# A nanobody against Straboviridae glutaredoxin

Target glutaredoxin: MITIYGIPEEVGRCYSCKEAVRLCNEYGIEYKFIPVLYNTEDGFDYHRDTIISLAKLLNKQNLSIMYPQIFIDDKPVGGLSGLKSYIGDIYE

Starting nanobody, numbered sequentially: EVQLVESGGGLVQPGRSLTLSCAASGFTVEDYIMGWYRQAPGKQRELVAAIVFGIILYADSVKGRFTISRDNAKNSIYLQMNSLRPEDTALYYCAARRHGRKEYYWGQGTQVTVSS

Structure prediction before any mutation:
Amino acid sequence: MITIYGIPEEVGRCYSCKEAVRLCNEYGIEYKFIPVLYNTEDGFDYHRDTIISLAKLLNKQNLSIMYPQIFIDDKPVGGLSGLKSYIGDIYE
Amino acid sequence: EVQLVESGGGLVQPGRSLTLSCAASGFTVEDYIMGWYRQAPGKQRELVAAIVFGIILYADSVKGRFTISRDNAKNSIYLQMNSLRPEDTALYYCAARRHGRKEYYWGQGTQVTVSS
Repeated sequence: MITIYGIPEEVGRCYSCKEAVRLCNEYGIEYKFIPVLYNTEDGFDYHRDTIISLAKLLNKQNLSIMYPQIFIDDKPVGGLSGLKSYIGDIYE
Repeated sequence: EVQLVESGGGLVQPGRSLTLSCAASGFTVEDYIMGWYRQAPGKQRELVAAIVFGIILYADSVKGRFTISRDNAKNSIYLQMNSLRPEDTALYYCAARRHGRKEYYWGQGTQVTVSS
């Protein structure tokens, strides 16, 4: 079970978030995407509780988090490069 | 009273650099969605860069050339603009919006002109 914390495609400006989702879809991997940003009528905003919860899961003392953050079976693997390593080990 | 005061604009040649500054008062920049926007003549205002609760966003046209930063001690944000191009010519605005609110606060803007 893969969980992806990231910036959704409709908000944009995160290539690695988009690529992580594309790879999961390409390999038919079940995943859950948890957005940290969302569009509003006049711009965009952030999901405060989601970001704070993620910081706790990563044992961080601040909110300086790079996205995406990816978990496999509740274990953090980091970002896109961690997902690619997992996919390489399992499917290639 | 919320105020945003931009500075650092000017006339520069292509390929040069400028640093824009935005000093904020009446609120803490760390607690707000902070951004730089620009408006060129005949165009709509567009987002250049933003700091959103620790998340940094850039317009595709400026990635790799511009860097947004925040100095909480000076209650300010900055835009380092490198490798400037004529198409970067615009009036640059500092903007702020509180999480969950629709209201934007804007500075008066600082003009950046990139010309030979």

All structures and effects on binding were computed, not measured by experiment.

## Around target residues D42 to R48

Step 1 introduced I33R into the nanobody's CDR1, where the isoleucine rested against target D45 and Y46. Checked in silico, it looked like a severe downgrade. The variant could not be placed reliably on the target. Despite the nearby aspartate, a long, charged side chain probably did not fit a space occupied by a compact hydrophobic one.

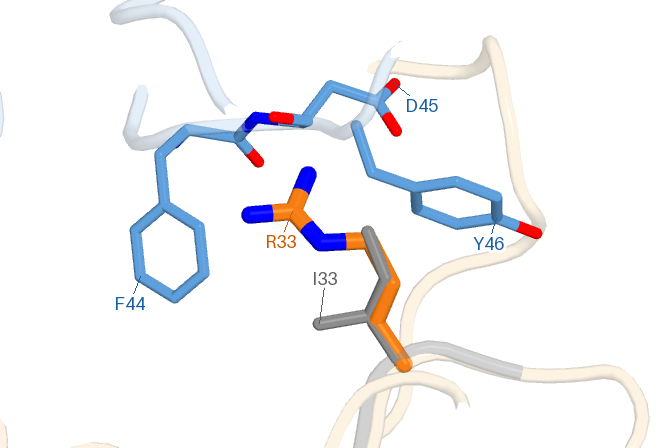
I33R overlaid on the earlier pose, with the old side chain gray, the new one orange and target F44, D45 and Y46 blue. These views use one predicted model apiece and draw its polar contacts as dashes; only those that persist from model to model count as bonds in the text.

Step 2 made H99V in CDR3, where the histidine hydrogen-bonded to target D45 and lay against Y46 and R48. The predicted consequence was much poorer binding. No dependable pose emerged, but valine's side chain cannot form hydrogen bonds, which suggested that the link to target D45 was part of what histidine supplied.

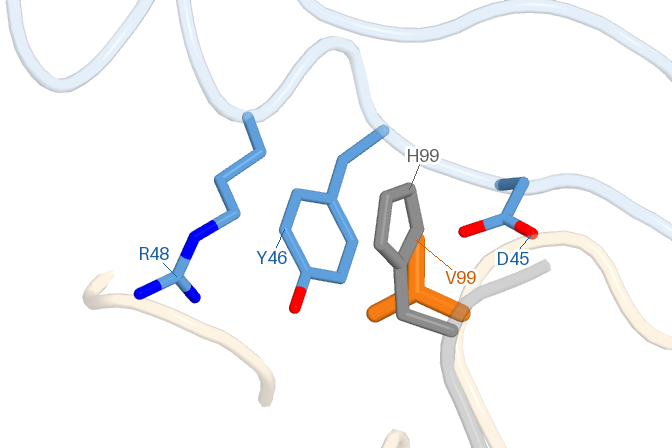
H99V overlaid on the earlier pose, beside target D45, Y46 and R48.

Step 3 applied Y104H to a CDR3 tyrosine that packed against target D42. The mutation was predicted to benefit binding, and the variant became the current lead. H104 only grazed target D42, but contacts shifted elsewhere. Binder I33 reached target F44, binder K63 met target R13, and binder H99 gained a hydrogen bond to the backbone of target Y46. Binder L47 and V52 left target F44, and V52 also left target L37. The smaller ring may have let the nanobody settle differently.

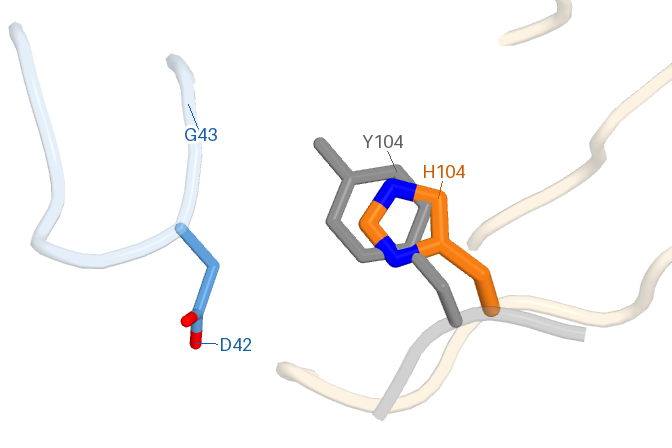
Y104H beside target D42 and G43.

## The target's S64 loop

Step 4 made G54A in CDR2, where glycine only brushed the target loop from L63 to M66. Modelled binding improved over the current lead, and the mutation was kept. Alanine packed against target S64, so its methyl group probably filled a small gap without bringing in a polar group that needed a partner.

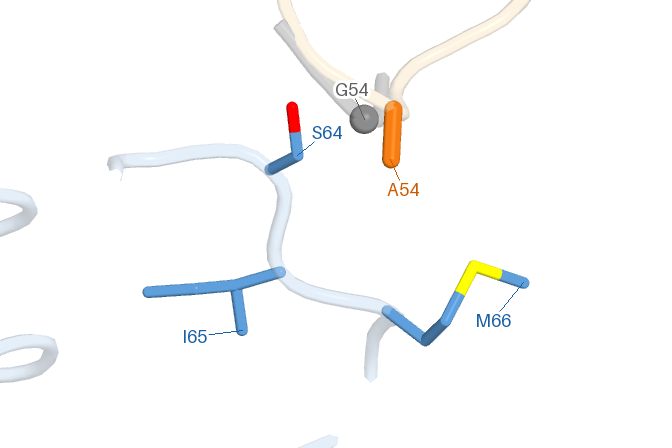
G54A beside target S64, I65 and M66.

## The target's F44 strand and the periphery

Step 5 tested R97K in CDR3. The arginine formed a salt bridge with target D45 and a hydrogen bond to the backbone of target F44. When lysine was introduced, predicted binding improved, and it too was carried forward. K97 kept the salt bridge but lost the hydrogen bond. In the binder's framework, Y37 gained a hydrogen bond to the backbone of target D42, and L47 returned to target F44. The slimmer cation perhaps preserved the charge pairing while letting the framework approach.

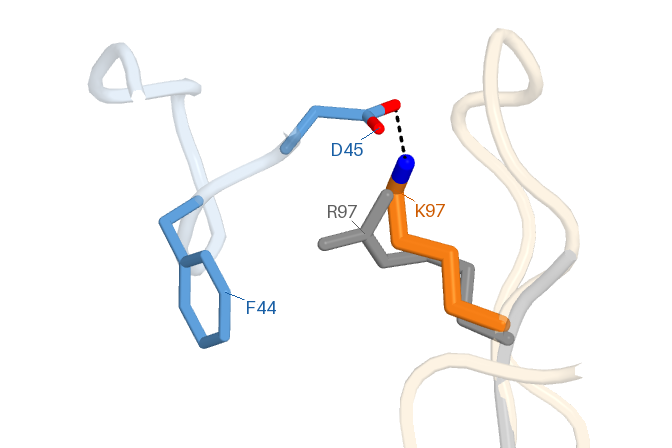
R97K beside target F44 and D45.

Step 6 made I33L in CDR1, where isoleucine now touched target F44, D45 and Y46. In silico this looked like a downgrade, and I33 stayed. Leucine retained both aromatic contacts but lost target D45. Binder Y37 also lost its hydrogen bond, and binder V52 lost a contact it had regained with target F44. Since the two side chains are isomers, shape apparently mattered as well as hydrophobicity.

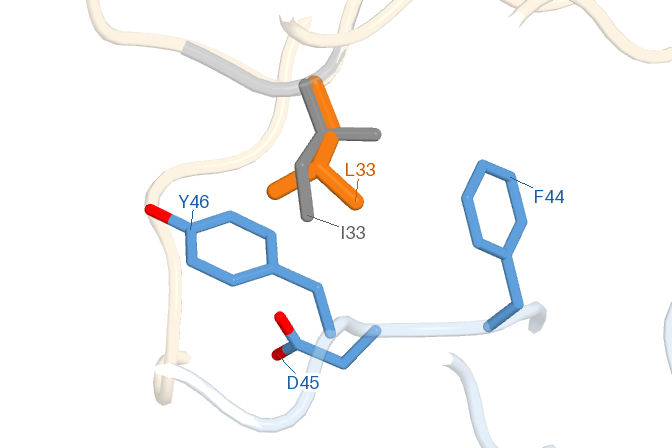
I33L beside target F44, D45 and Y46.

Step 7 introduced T28A at a CDR1 position with no consistent target contact. Computed binding held about level, and the current lead was unchanged. Alanine made no lasting contact either, as expected for a position outside the interface.

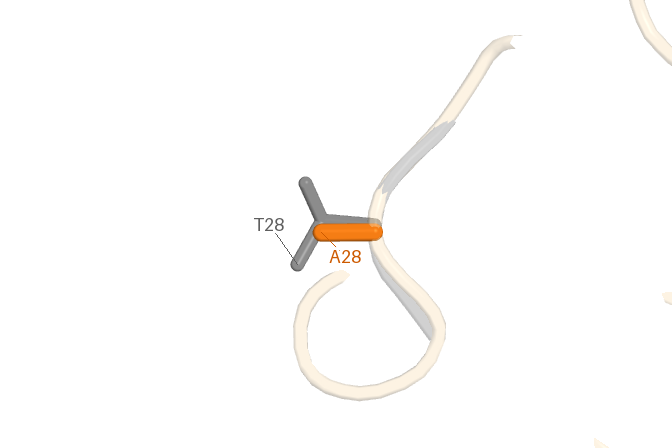
T28A, with no target residue near enough to be drawn.

Step 8 applied G100H in CDR3, where the glycine backbone hydrogen-bonded to target D45. It was predicted to be detrimental to binding and was set aside. The backbone bond survived, but binder L47 lost target F44 and binder L57 lost target L37. Accommodating a side chain here may have shifted the nanobody enough to loosen packing elsewhere.

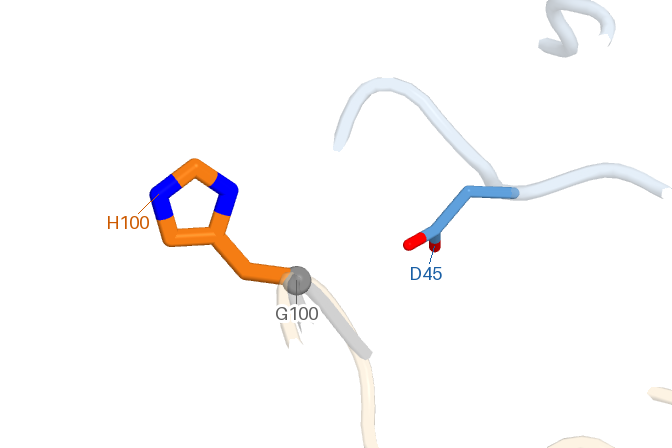
G100H beside target D45.

## The hydrophobic face of CDR2

Step 9 made F53P, replacing a CDR2 ring that lay against target Y46, I51 and L63. Predicted binding deteriorated sharply relative to the current lead. No reliable bound arrangement was found. Proline probably could not span this hydrophobic patch, and its constrained backbone may also have distorted the loop.

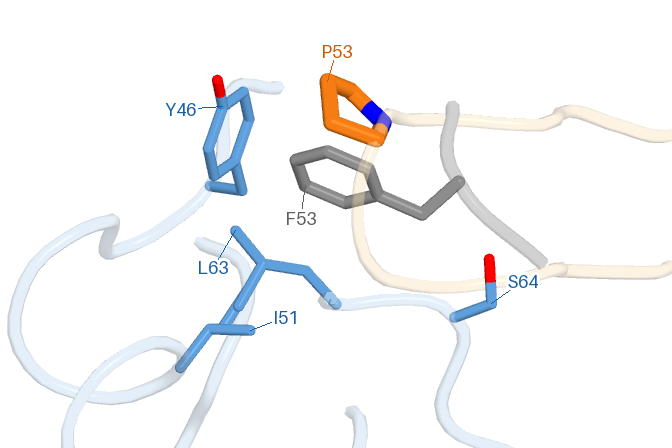
F53P with target Y46, I51, L63 and S64.

Step 10 tested L57V in CDR2, where leucine packed against target L37 and F44. With valine in place, modelled binding was greatly weakened, so leucine was retained. V57 still touched target F44 but no longer met L37. Although hydrophobic, it seemed too short to bridge the pair.

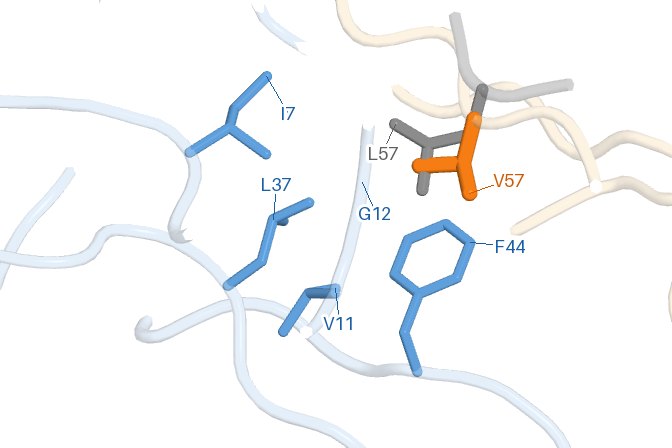
L57V with target I7, V11, G12, L37 and F44.

## CDR3 and CDR2 along the target's strands

Step 11 introduced H99S. In the current lead, this CDR3 histidine hydrogen-bonded to target D45 and the Y46 backbone, and packed against Y46 and R48. The calculation pointed to a large downgrade. Serine kept the bond to target D45 and some packing with Y46, but lost the backbone bond and the R48 contact. Bonding to the aspartate was apparently insufficient without the reach of the imidazole ring.

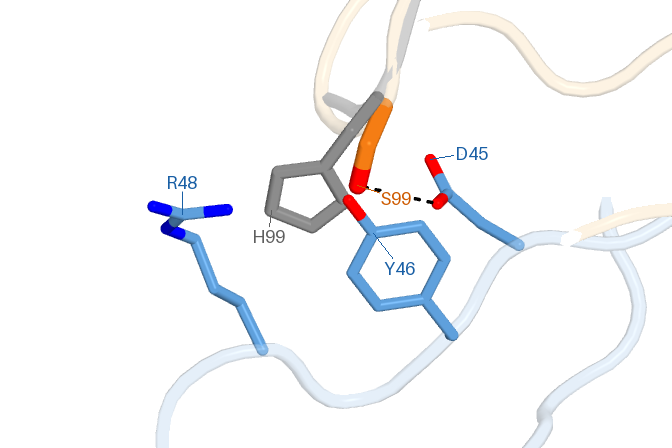
H99S beside target D45, Y46 and R48.

Step 12 made L57N at the CDR2 leucine that bridged target L37 and F44. In the prediction, binding worsened greatly. Asparagine touched target F44 and formed a hydrogen bond to the backbone of target V11, but it lost L37, and binder L47 came away from target F44. The new bond probably could not repay the lost packing and the cost of removing water from an amide.

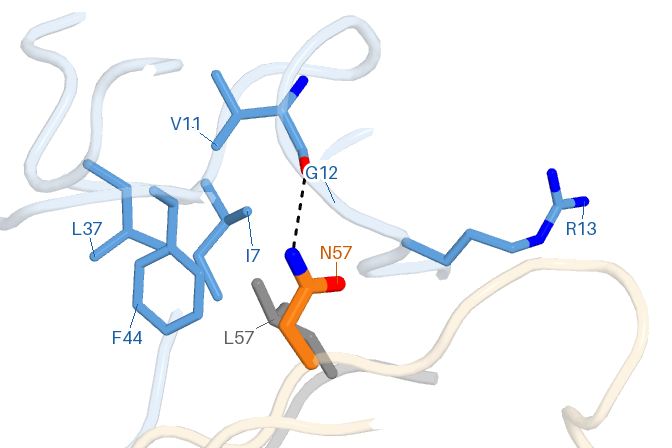
L57N with target I7, V11, G12, R13, L37 and F44.

Step 13 applied H99M to the CDR3 histidine that engaged target D45, Y46 and R48. It was predicted to be highly detrimental, and the complex could not be modelled with confidence. Methionine offered length but neither a flat ring nor comparable hydrogen bonding. Taken with valine and serine, it suggested that this site needed histidine's shape and polarity together.

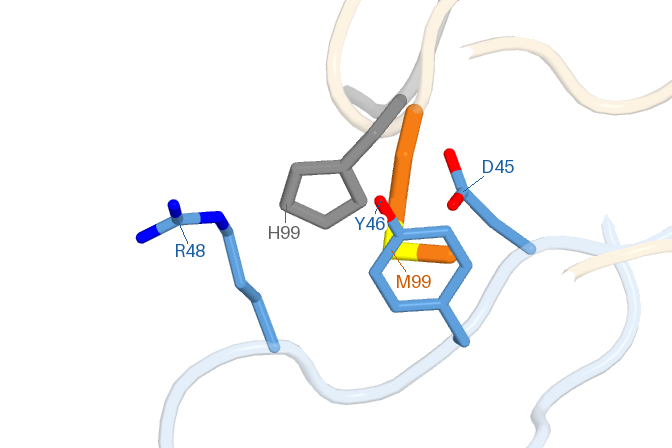
H99M overlaid on the earlier pose, beside target D45, Y46 and R48.

Step 14 tested G100Y at the CDR3 glycine whose backbone bonded to target D45. Computed binding fell far below that of the current lead. There was no trustworthy pose from which to read contacts. As with histidine at this position, a bulky ring may have crowded the interface or disfavored a loop conformation open to glycine.

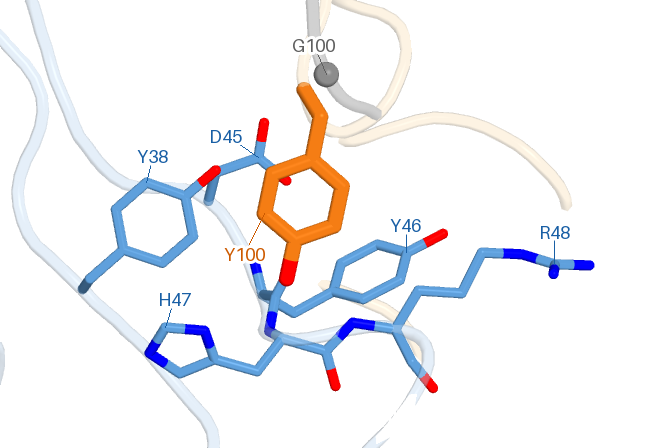
G100Y overlaid on the earlier pose, with target Y38, D45, Y46, H47 and R48.

Step 15 made L57F, again replacing the CDR2 leucine that contacted target L37 and F44. When phenylalanine was introduced, predicted binding was much weaker. The variant had no well-defined position on the target. Because the side chain remained hydrophobic, its larger, rigid ring was the likely difficulty.

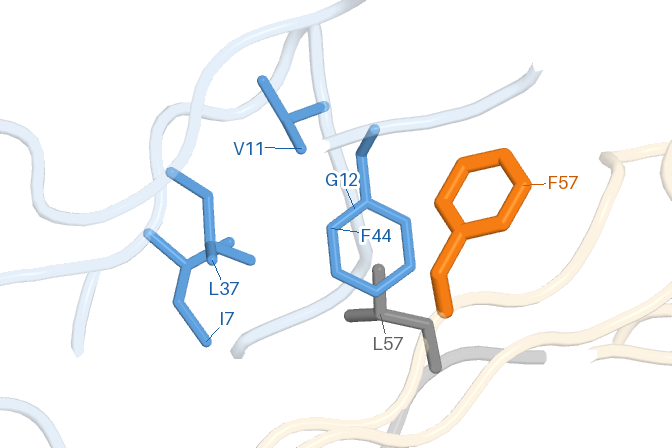
L57F with target I7, V11, G12, L37 and F44.

## CDR2 beside the target's loops

Step 16 introduced A54S in CDR2, where alanine rested against target S64. Checked computationally, it looked like a major downgrade, and alanine stayed. Serine nevertheless kept that contact and added a hydrogen bond to the backbone of target I65, so the contacts did not explain the result. One possibility was that burying the hydroxyl cost more than the bond returned.

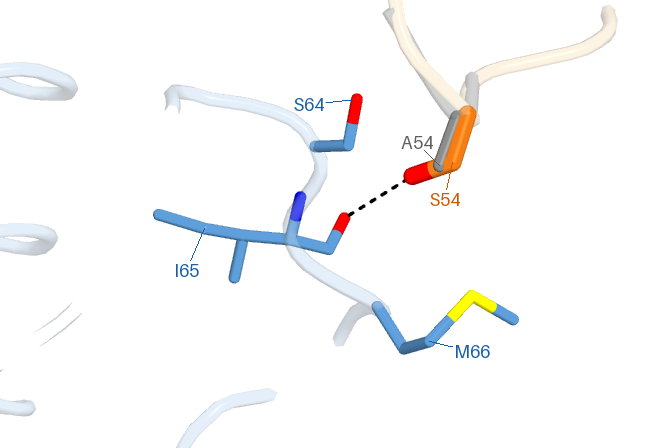
A54S beside target S64, I65 and M66.

Step 17 tested L57Y at the CDR2 leucine lying against target L37 and F44. The predicted consequence was far worse binding, and the current lead stood. No convincing pose was obtained. Tyrosine probably shared phenylalanine's problem of bulk, at a site that had also disfavored shorter and more polar side chains.

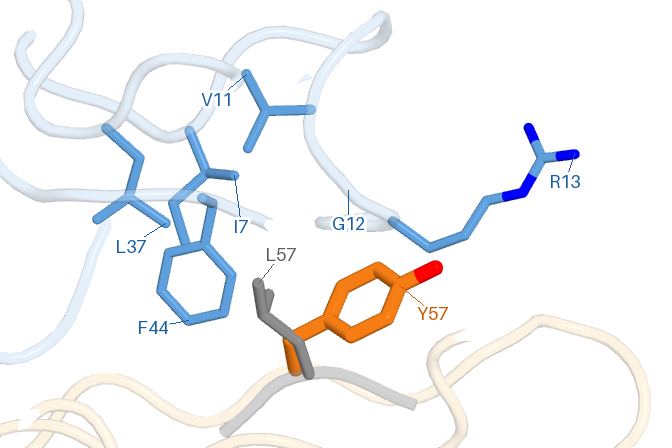
L57Y with target I7, V11, G12, R13, L37 and F44.

## The interface as a whole

The best design was Y104H+G54A+R97K. It was predicted to bind far better than the starting nanobody, with moderate confidence in the modelled interface.

Its sequence: EVQLVESGGGLVQPGRSLTLSCAASGFTVEDYIMGWYRQAPGKQRELVAAIVFAIILYADSVKGRFTISRDNAKNSIYLQMNSLRPEDTALYYCAAKRHGRKEHYWGQGTQVTVSS

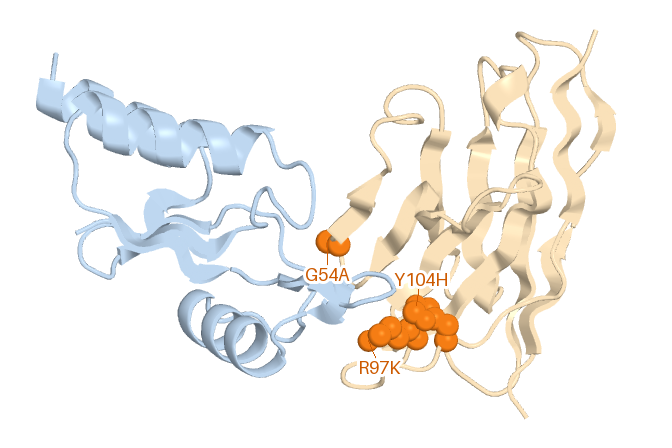
The final complex, with the target pale blue, the binder pale orange and the side chains that differ from the start as orange spheres.

The predictions favored a binder that covered the target's hydrophobic residues with closely fitted side chains. Binder I33, L47, A50 and V52 gathered around target F44, and binder I55 met target L37 and Y67. Position 33 preferred isoleucine even to leucine. Position 57 did best with leucine bridging target L37 and F44, and position 53 with phenylalanine against target Y46, I51 and L63.

Target D45 was the polar center of the site. There the predictions favored a binder with lysine at 97 for the salt bridge, histidine at 99 for both hydrogen bonding and packing, and glycine at 100, bonding through its backbone. They also favored alanine at 54 against target S64, and histidine over tyrosine at 104 beside target D42. Position 28 made little difference.

The predictions argued against arginine at binder position 33, proline at 53, a hydroxyl at 54, shorter, polar or aromatic side chains at 57, loss of the imidazole at 99 and rings at 100. An added hydrogen bond did not by itself make a better design, and each predicted gain came from a modest change in size that largely kept the residue's character.